Scientist: The target is a J domain-containing protein from Lamiales.

Target sequence: MECNKDEAVRAKEIAEKKMENNDFEGARKIALKAQNLYPELENITQLLSICEVHCSASNRLLGSEKDWYGILQVEKLADELMVKKQYRRLALILHPDKNRFPGAEAAFKLICEANAVLSDPAKKSLYDSKIKVSVRSAPVNPPHHQINKNSQPNKIHFYEINLLYYLVPTHLYISHKNQ

Starting binder: MSLEDLSPEELSDLRDIAREILKRTGTRFAKRHGLPEEEFRRIDREAKTPTEMNDALADQMTDEQFMEYLRELPSQ

The predicted pose of the binder on its target:
Amino acid sequence: MECNKDEAVRAKEIAEKKMENNDFEGARKIALKAQNLYPELENITQLLSICEVHCSASNRLLGSEKDWYGILQVEKLADELMVKKQYRRLALILHPDKNRFPGAEAAFKLICEANAVLSDPAKKSLYDSKIKVSVRSAPVNPPHHQINKNSQPNKIHFYEINLLYYLVPTHLYISHKNQ
Amino acid sequence: MSLEDLSPEELSDLRDIAREILKRTGTRFAKRHGLPEEEFRRIDREAKTPTEMNDALADQMTDEQFMEYLRELPSQ
């Protein structure tokens, strides 16, 4: 455990160096390893959020279109309310006054651009047409019973962990408790 | 030690602190910008988690107001 933390810190530092050199895919790989070694590593989710935005931005749909849905980390054809919600969650994490990692300002601009396109019904409709993703017509009846809610324990929990680290001096609480 | 090592009660305490920070900043922001305080009282009663609180507060704001609000939130 203690050895894993030291390795995670070193990996995070390597990831930061890669981000300085605009190697966000390489940074993402190393940062994921750091998170696996020590999941609560300080600022690891902020760093990963930057890397994910940049990696998504380099993914081109149907030739030249940016993957705005991927940049906001929402499913394709997410409605405008979900787009706005995810944009605002990412904005909290990526705000350049709060996230000082290399590439944070550019990532923040990318999510702002994605929001500008996907939150406007006319722009969203045009964009969806260009990438040839129509509103998905479910061939099945509306569900009568919910199949299990998303059983991935980390989706909501992960966002809330970011809020806790961002808002509360959790390091003081955690450090005090270890005494 | 990580947040996942905390007891459910300890984690609940941290969640309550985070929710209160969001509420106080949001209430102060609402008064300064003339946003409907009745909605913020409803949010205070209904939002049980920091996630619910932040989402509900954000719904009362334009994107520009939300960006300003984020600058006012304390950080670690």
């Amino acid at each position: 455990m203690e050895c894993n933390k030291d390795e995670a810190v070193r990996a995070k530092e390597i990831a930061e160096k890669k981000m300085e050199n605009n190697d966000f895919e390489g940074a993402r790989k190393i940062a994921l390893k750091a998170q696996n070694l020590y999941p609560e590593l300080e600022n690891i989710t902020q760093l990963l959020s930057i890397c994910e935005v940049h990696c998504s931005a380099s993914n081109r749909l149907l030739g030249s279109e940016k993957d705005w849905y991927g940049i906001l980390q929402v499913e394709k054809l997410a409605d405008e309310l979900m787009v706005k919600k995810q944009y605002r969650r990412l904005a909290l994490i990526l705000h350049p006054d709060k996230n000082r990692f290399p590439g944070a300002e550019a990532a923040f601009k990318l999510i702002c651009e994605a929001n500008a396109v996907l939150s406007d019904p006319a722009k969203k409709s045009l964009y969806d047409s260009k990438i040839k993703v129509s509103v998905r017509s479910a061939p099945v009846n509306p569900p009568h019973h919910q199949i299990n809610k998303n059983s991935q324990p980390n989706k909501i929990h992960f966002y809330e962990i970011n809020l806790l680290y961002y808002l509360v001096p959790t390091h003081l609480y955690i450090s005090h408790k270890n005494q | 030690m990580s947040l996942e090592d905390l007891s459910p009660e300890e984690l609940s305490d941290l969640r309550d602190i985070a929710r209160e920070i969001l509420k106080r900043t949001g209430t102060r922001f609402a008064k300064r910008h003339g946003l409907p305080e009745e909605e913020f009282r409803r949010i205070d009663r209904e939002a049980k988690t920091p996630t619910e609180m932040n989402d509900a507060l954000a719904d009362q704001m334009t994107d520009e107001q939300f960006m300003e609000y984020l600058r006012e939130l304390p950080s670690q």

All structures and binding effects here are computed rather than measured.

How does the binder's A18I mutant stack up against the starting design?

Colleague: Behind it in predicted binding. A18, in helix 1, only grazes target L164, L167 and V168, and the mutant has no reliable modelled pose. A branched side chain may need more room than this hydrophobic spot offers.

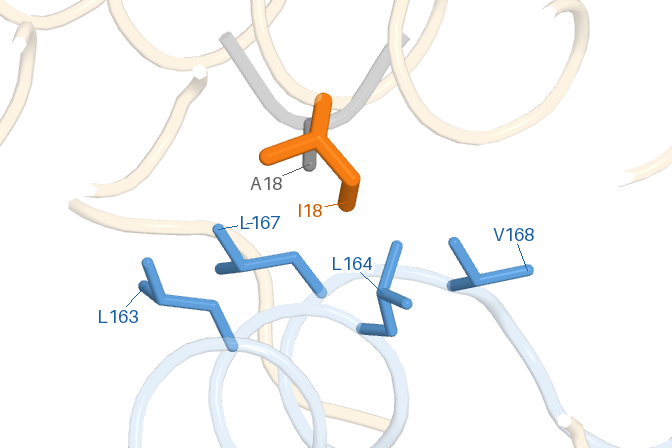
Binder A18I beside target L163, L164, L167 and V168, with the old side chain gray, the new one orange and target residues blue. Here and below, any dashes link polar atoms that lie close in one sampled model; the text counts only contacts that most of the models share.

Scientist: Is binding enhanced by L14V?

Colleague: No, it's predicted to be essentially unaltered. L14, also in helix 1, rests against target Y173, while valine meets L164 and V168 as well. Touching more residues brings no clear benefit, so the starting design remains the running best.

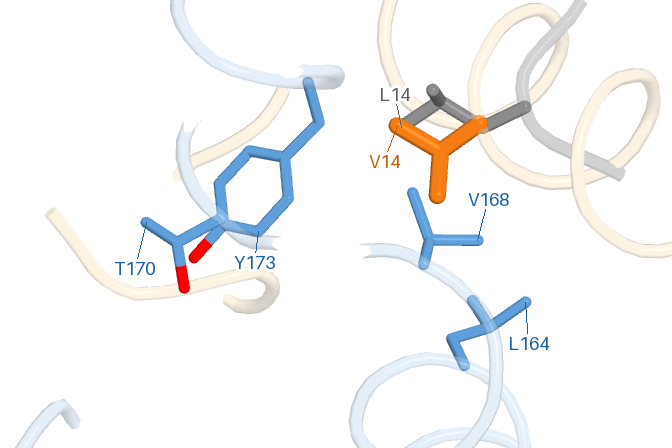
Binder L14V near target L164, V168 and Y173.

Scientist: D63Q: good idea or bad idea for binding?

Colleague: Bad idea; predicted binding drops. D63, in helix 4, forms a salt bridge with target R88 and a hydrogen bond with target N115. The mutant can't be placed with confidence. Glutamine can hydrogen-bond but is neutral, so the lost charge is a likely cause.

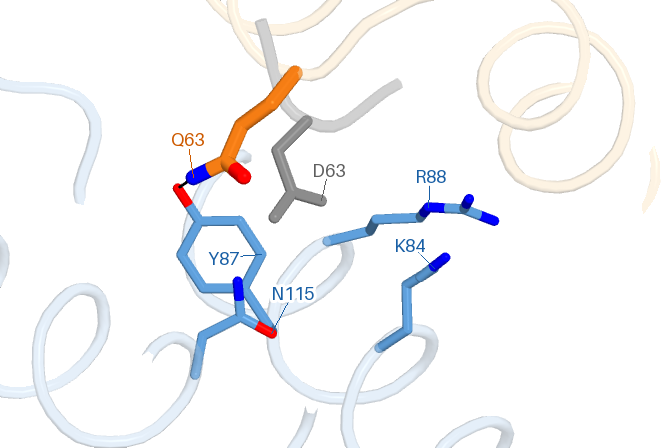
Binder D63Q near target K84, Y87, R88 and N115.

Scientist: True or false: L14V together with T51L would favor binding.

Colleague: True in the predictions, and this becomes the running best. T51, in helix 3, touches target Y159 and hydrogen-bonds to E160. Leucine gives up that bond but lies against target R89, I156, Y159 and E160. Nearby, binder N54 trades its hydrogen bond with target Y159 for contact with L163. Since L14V alone is neutral, T51L appears to supply the gain, at least alongside V14. Leucine may suit the site because even charged neighbors have nonpolar stretches to cover.

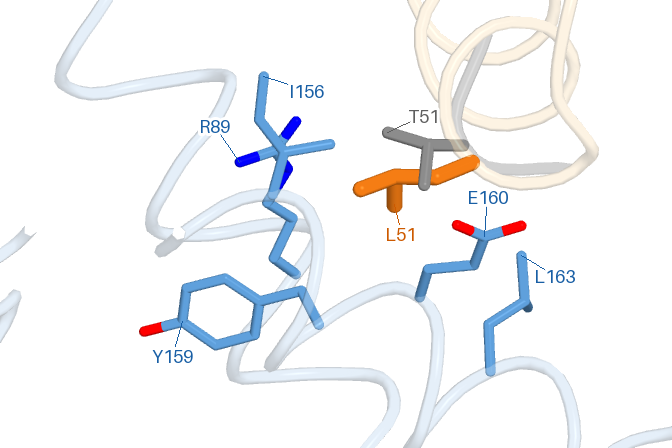
Binder T51L among target R89, I156, Y159 and E160.

Scientist: If M1I and L51R went in, would the complex be more or less stable?

Colleague: Far less stable, by prediction. Binder M1 touches target I174, L51 fills the site beside target R89, and the mutant has no dependable pose. An arginine there could repel R89, though the two changes aren't tested separately.

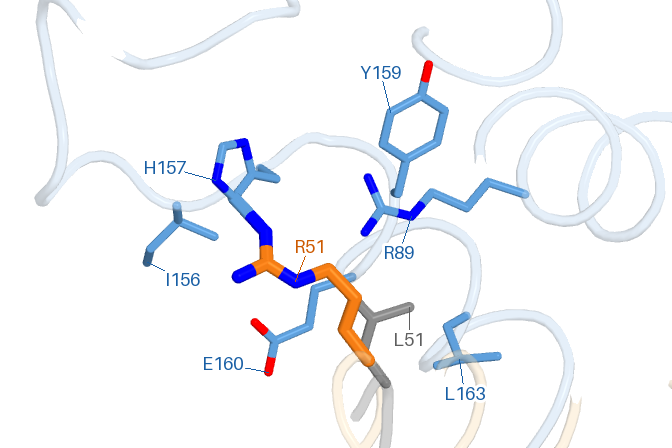
Binder L51R near target R89, Y159 and E160.

Scientist: With E4Y, would you call the result a stronger or weaker binder?

Colleague: Stronger, as modelled, and Y4 joins V14 and L51 in the running best. E4, in the N-terminal loop, touches target I161 but sits close to the like charge of target E40. Tyrosine packs against both, and binder L3 gains contact with I161. Relieving repulsion and adding a ring's surface probably both help.

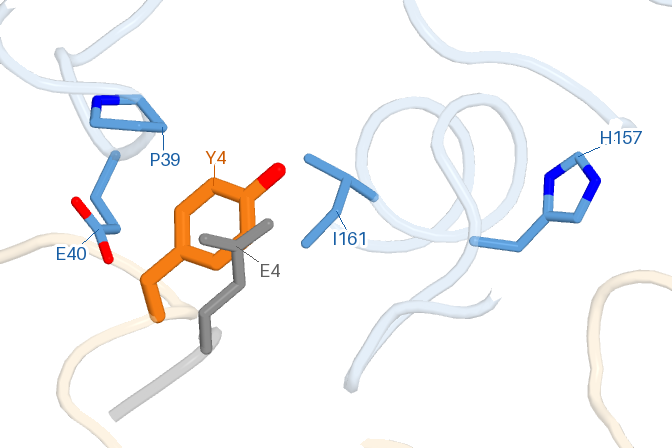
Binder E4Y near target E40 and I161.

Scientist: How does the mutant with L11D and I21L compare with the running best?

Colleague: Far behind it in predicted binding. In helix 1, L11 contacts target I156 and I21 contacts target L167. No trustworthy pose emerges for the mutant. Putting a charge against isoleucine looks costly, but reshaping position 21 may contribute too.

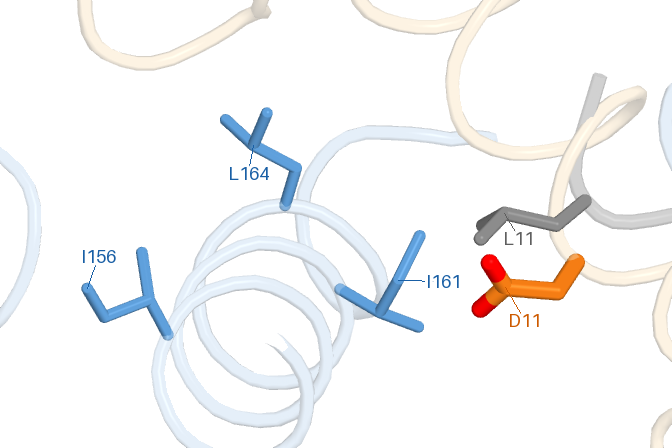
Binder L11D near target I156, I161 and L164.

Scientist: Does A18L enhance binding?

Colleague: No, predicted binding is greatly diminished. Alanine's light contact with target L164, L167 and V168 gives way to an uncertain pose, as with isoleucine. Both larger residues are hydrophobic like their neighbors, which points to crowding.

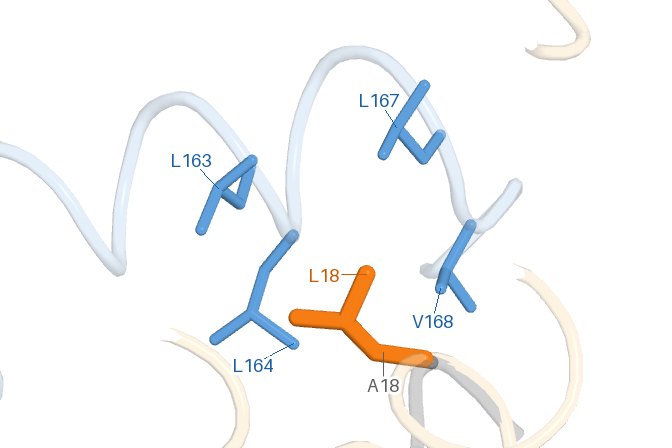
Binder A18L near target L163, L164, L167 and V168.

Scientist: And A18S, good idea or bad?

Colleague: Bad idea; computed affinity falls. Serine skims the same target residues as alanine. Contacts shift elsewhere, with binder L3 losing target Y173 and binder R15 gaining target L164, for example. A hydroxyl is probably poorly satisfied among these nonpolar groups, so position 18 seems to need something both small and nonpolar.

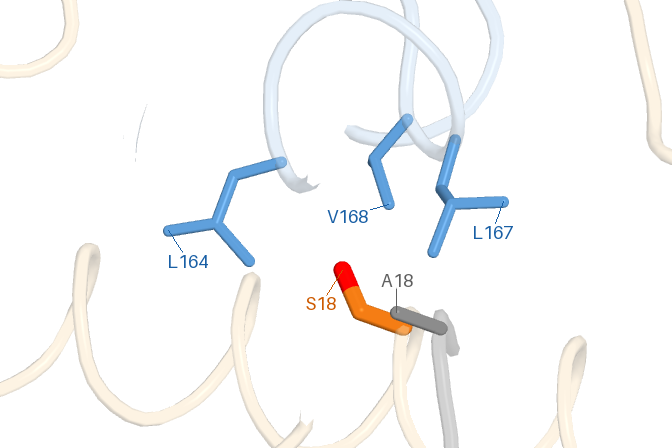
Binder A18S near target L164, L167 and V168.

Scientist: True or false: relative to the running best, D55A would favor binding.

Colleague: False; it's expected to disfavor binding. D55, in helix 3, makes a salt bridge with target R89, whereas alanine keeps no consistent contact. As at binder position 63, an acid facing a target arginine seems worth keeping.

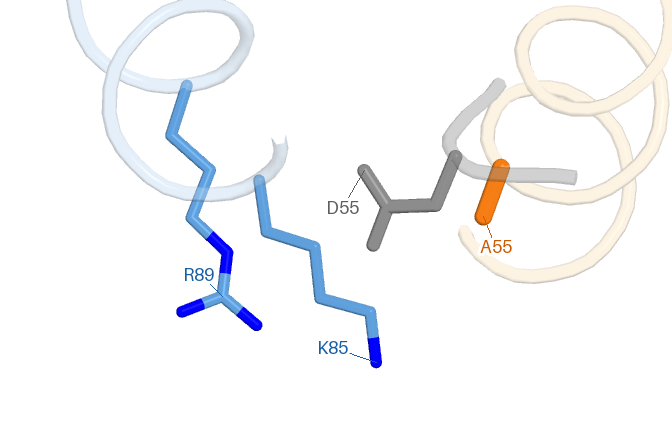
Binder D55A near target K85 and R89.

Scientist: Would L3Y with L51V make the complex more or less stable?

Colleague: Less stable, as predicted. Binder L3 nestles against target I161, L164, Y165 and Y173, with a backbone hydrogen bond to Y165. Tyrosine loses I161, Y173 and that bond, and instead hydrogen-bonds to the backbone of target V168. At binder position 51, valine keeps target E160 and gains L163, but loses R89, H157 and Y159. Poorer packing at either site could be responsible.

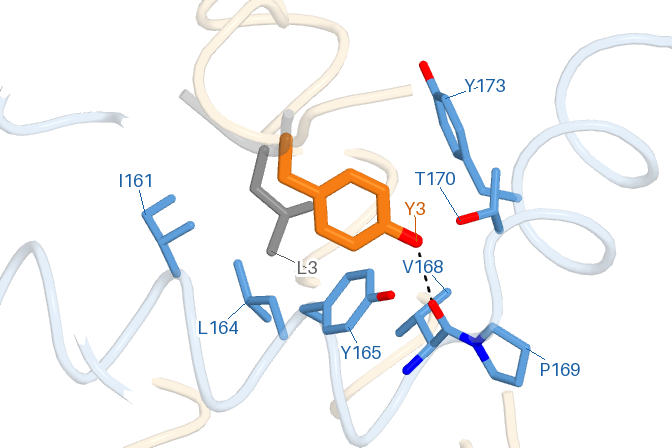
Binder L3Y near target I161, L164, Y165, V168 and Y173.

Scientist: Would L3F with L70F give a stronger or weaker binder?

Colleague: Weaker, by prediction. F3 keeps most of leucine's contacts but exchanges target Y173 for V168. In helix 4, F70 keeps target L92 and H95 and the backbone hydrogen bond to Y166, while its packing shifts from A91 to Y166. Binder M67 also loses target Y87. The rings may fit less well than leucine, but I can't single out either change.

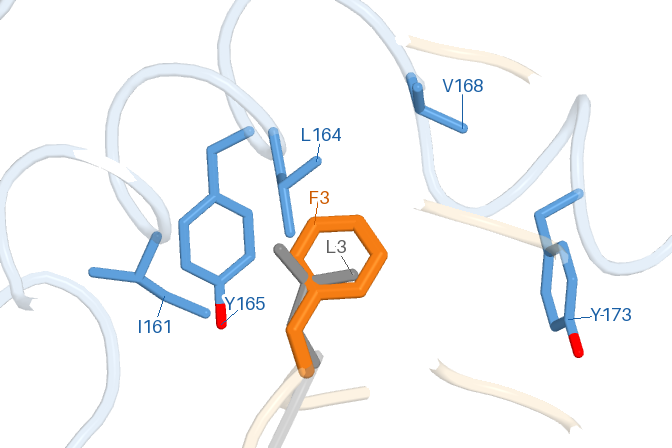
Binder L3F near target I161, L164, Y165, V168 and Y173.

Scientist: How does N54F stack up against the running best?

Colleague: Far ahead in predicted binding, so F54 is carried forward. N54, in helix 3, contacts only target L163. Phenylalanine reaches both L163 and L92, and binder D55 regains contact with target K85. The ring plausibly fills a hydrophobic gap between two leucines that are distant in sequence, where a small polar amide offers little.

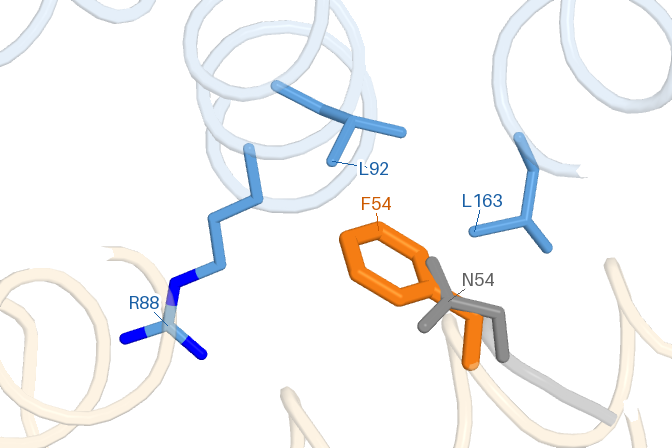
Binder N54F near target R88, L92 and L163.

Scientist: Is binding enhanced by D59E with P74N?

Colleague: No, it's computed to be about the same, and neither change is kept. D59, in helix 3, brushes target R88, and glutamate only adds a glancing contact with L81. P74, in the C-terminal loop, grazes target Y166 and L167, while asparagine hydrogen-bonds to target D97 and leans on K98 and Y166. However, binder S75 loses those last two contacts and binder M1 loses target I174, so gains and losses may cancel.

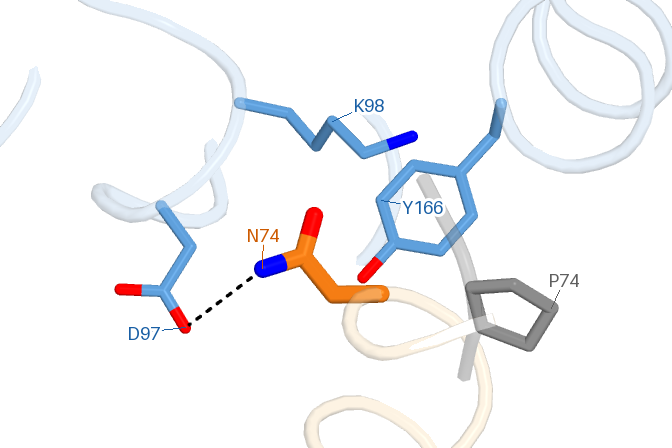
Binder P74N near target D97, K98 and Y166.

Scientist: L73A: good idea or bad idea?

Colleague: Bad idea; expected affinity drops. L73, in the same loop, covers target Y166 and L167, but alanine reaches only Y166. Binder Q76 also loses its backbone hydrogen bond with target Y166 and its contact with V168. Despite some new contacts elsewhere, this suggests that leucine helps anchor the tail.

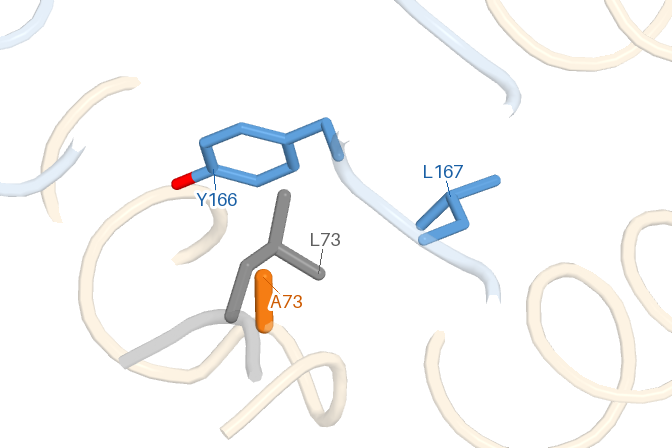
Binder L73A near target Y166 and L167.

Scientist: Which design comes out best overall?

Colleague: The one carrying E4Y, L14V, T51L and N54F. It has a confidently modelled interface and is predicted to bind far better than the start.

Final binder: MSLYDLSPEELSDVRDIAREILKRTGTRFAKRHGLPEEEFRRIDREAKTPLEMFDALADQMTDEQFMEYLRELPSQ

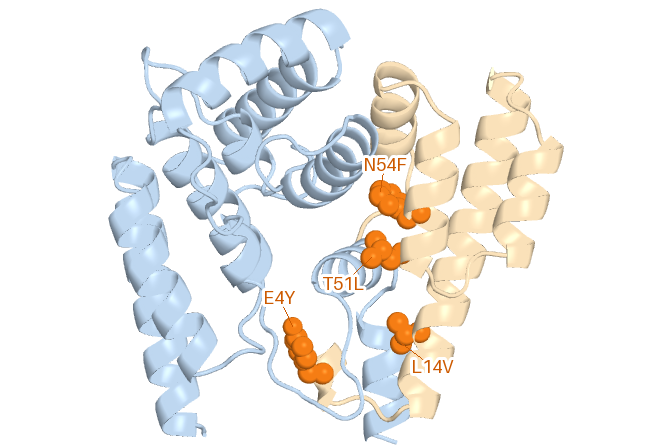
The whole final complex, with the target pale blue, the binder pale orange and the side chains changed by E4Y, L14V, T51L and N54F as orange spheres.

Scientist: So what does this target want from a binder?

Colleague: The predictions favor well-fitted hydrophobic side chains supported by salt bridges. On the binder, that means an aromatic ring at 54 spanning target L92 and L163, leucine at 51 beside target Y159, and leucine at 73 over target Y166 and L167. They favor acids at 55 and 63, facing target R89 and R88, and neutral tyrosine at 4 over an acid near target E40. Position 18 does best as alanine, while 14 accepts leucine or valine.

They argue against bulk or polarity at 18, neutralizing either acid, and shortening 73. Less certainly, because those changes come in pairs, they also disfavor aspartate at 11, arginine or valine at 51, and rings in place of the leucines at 3 and 70.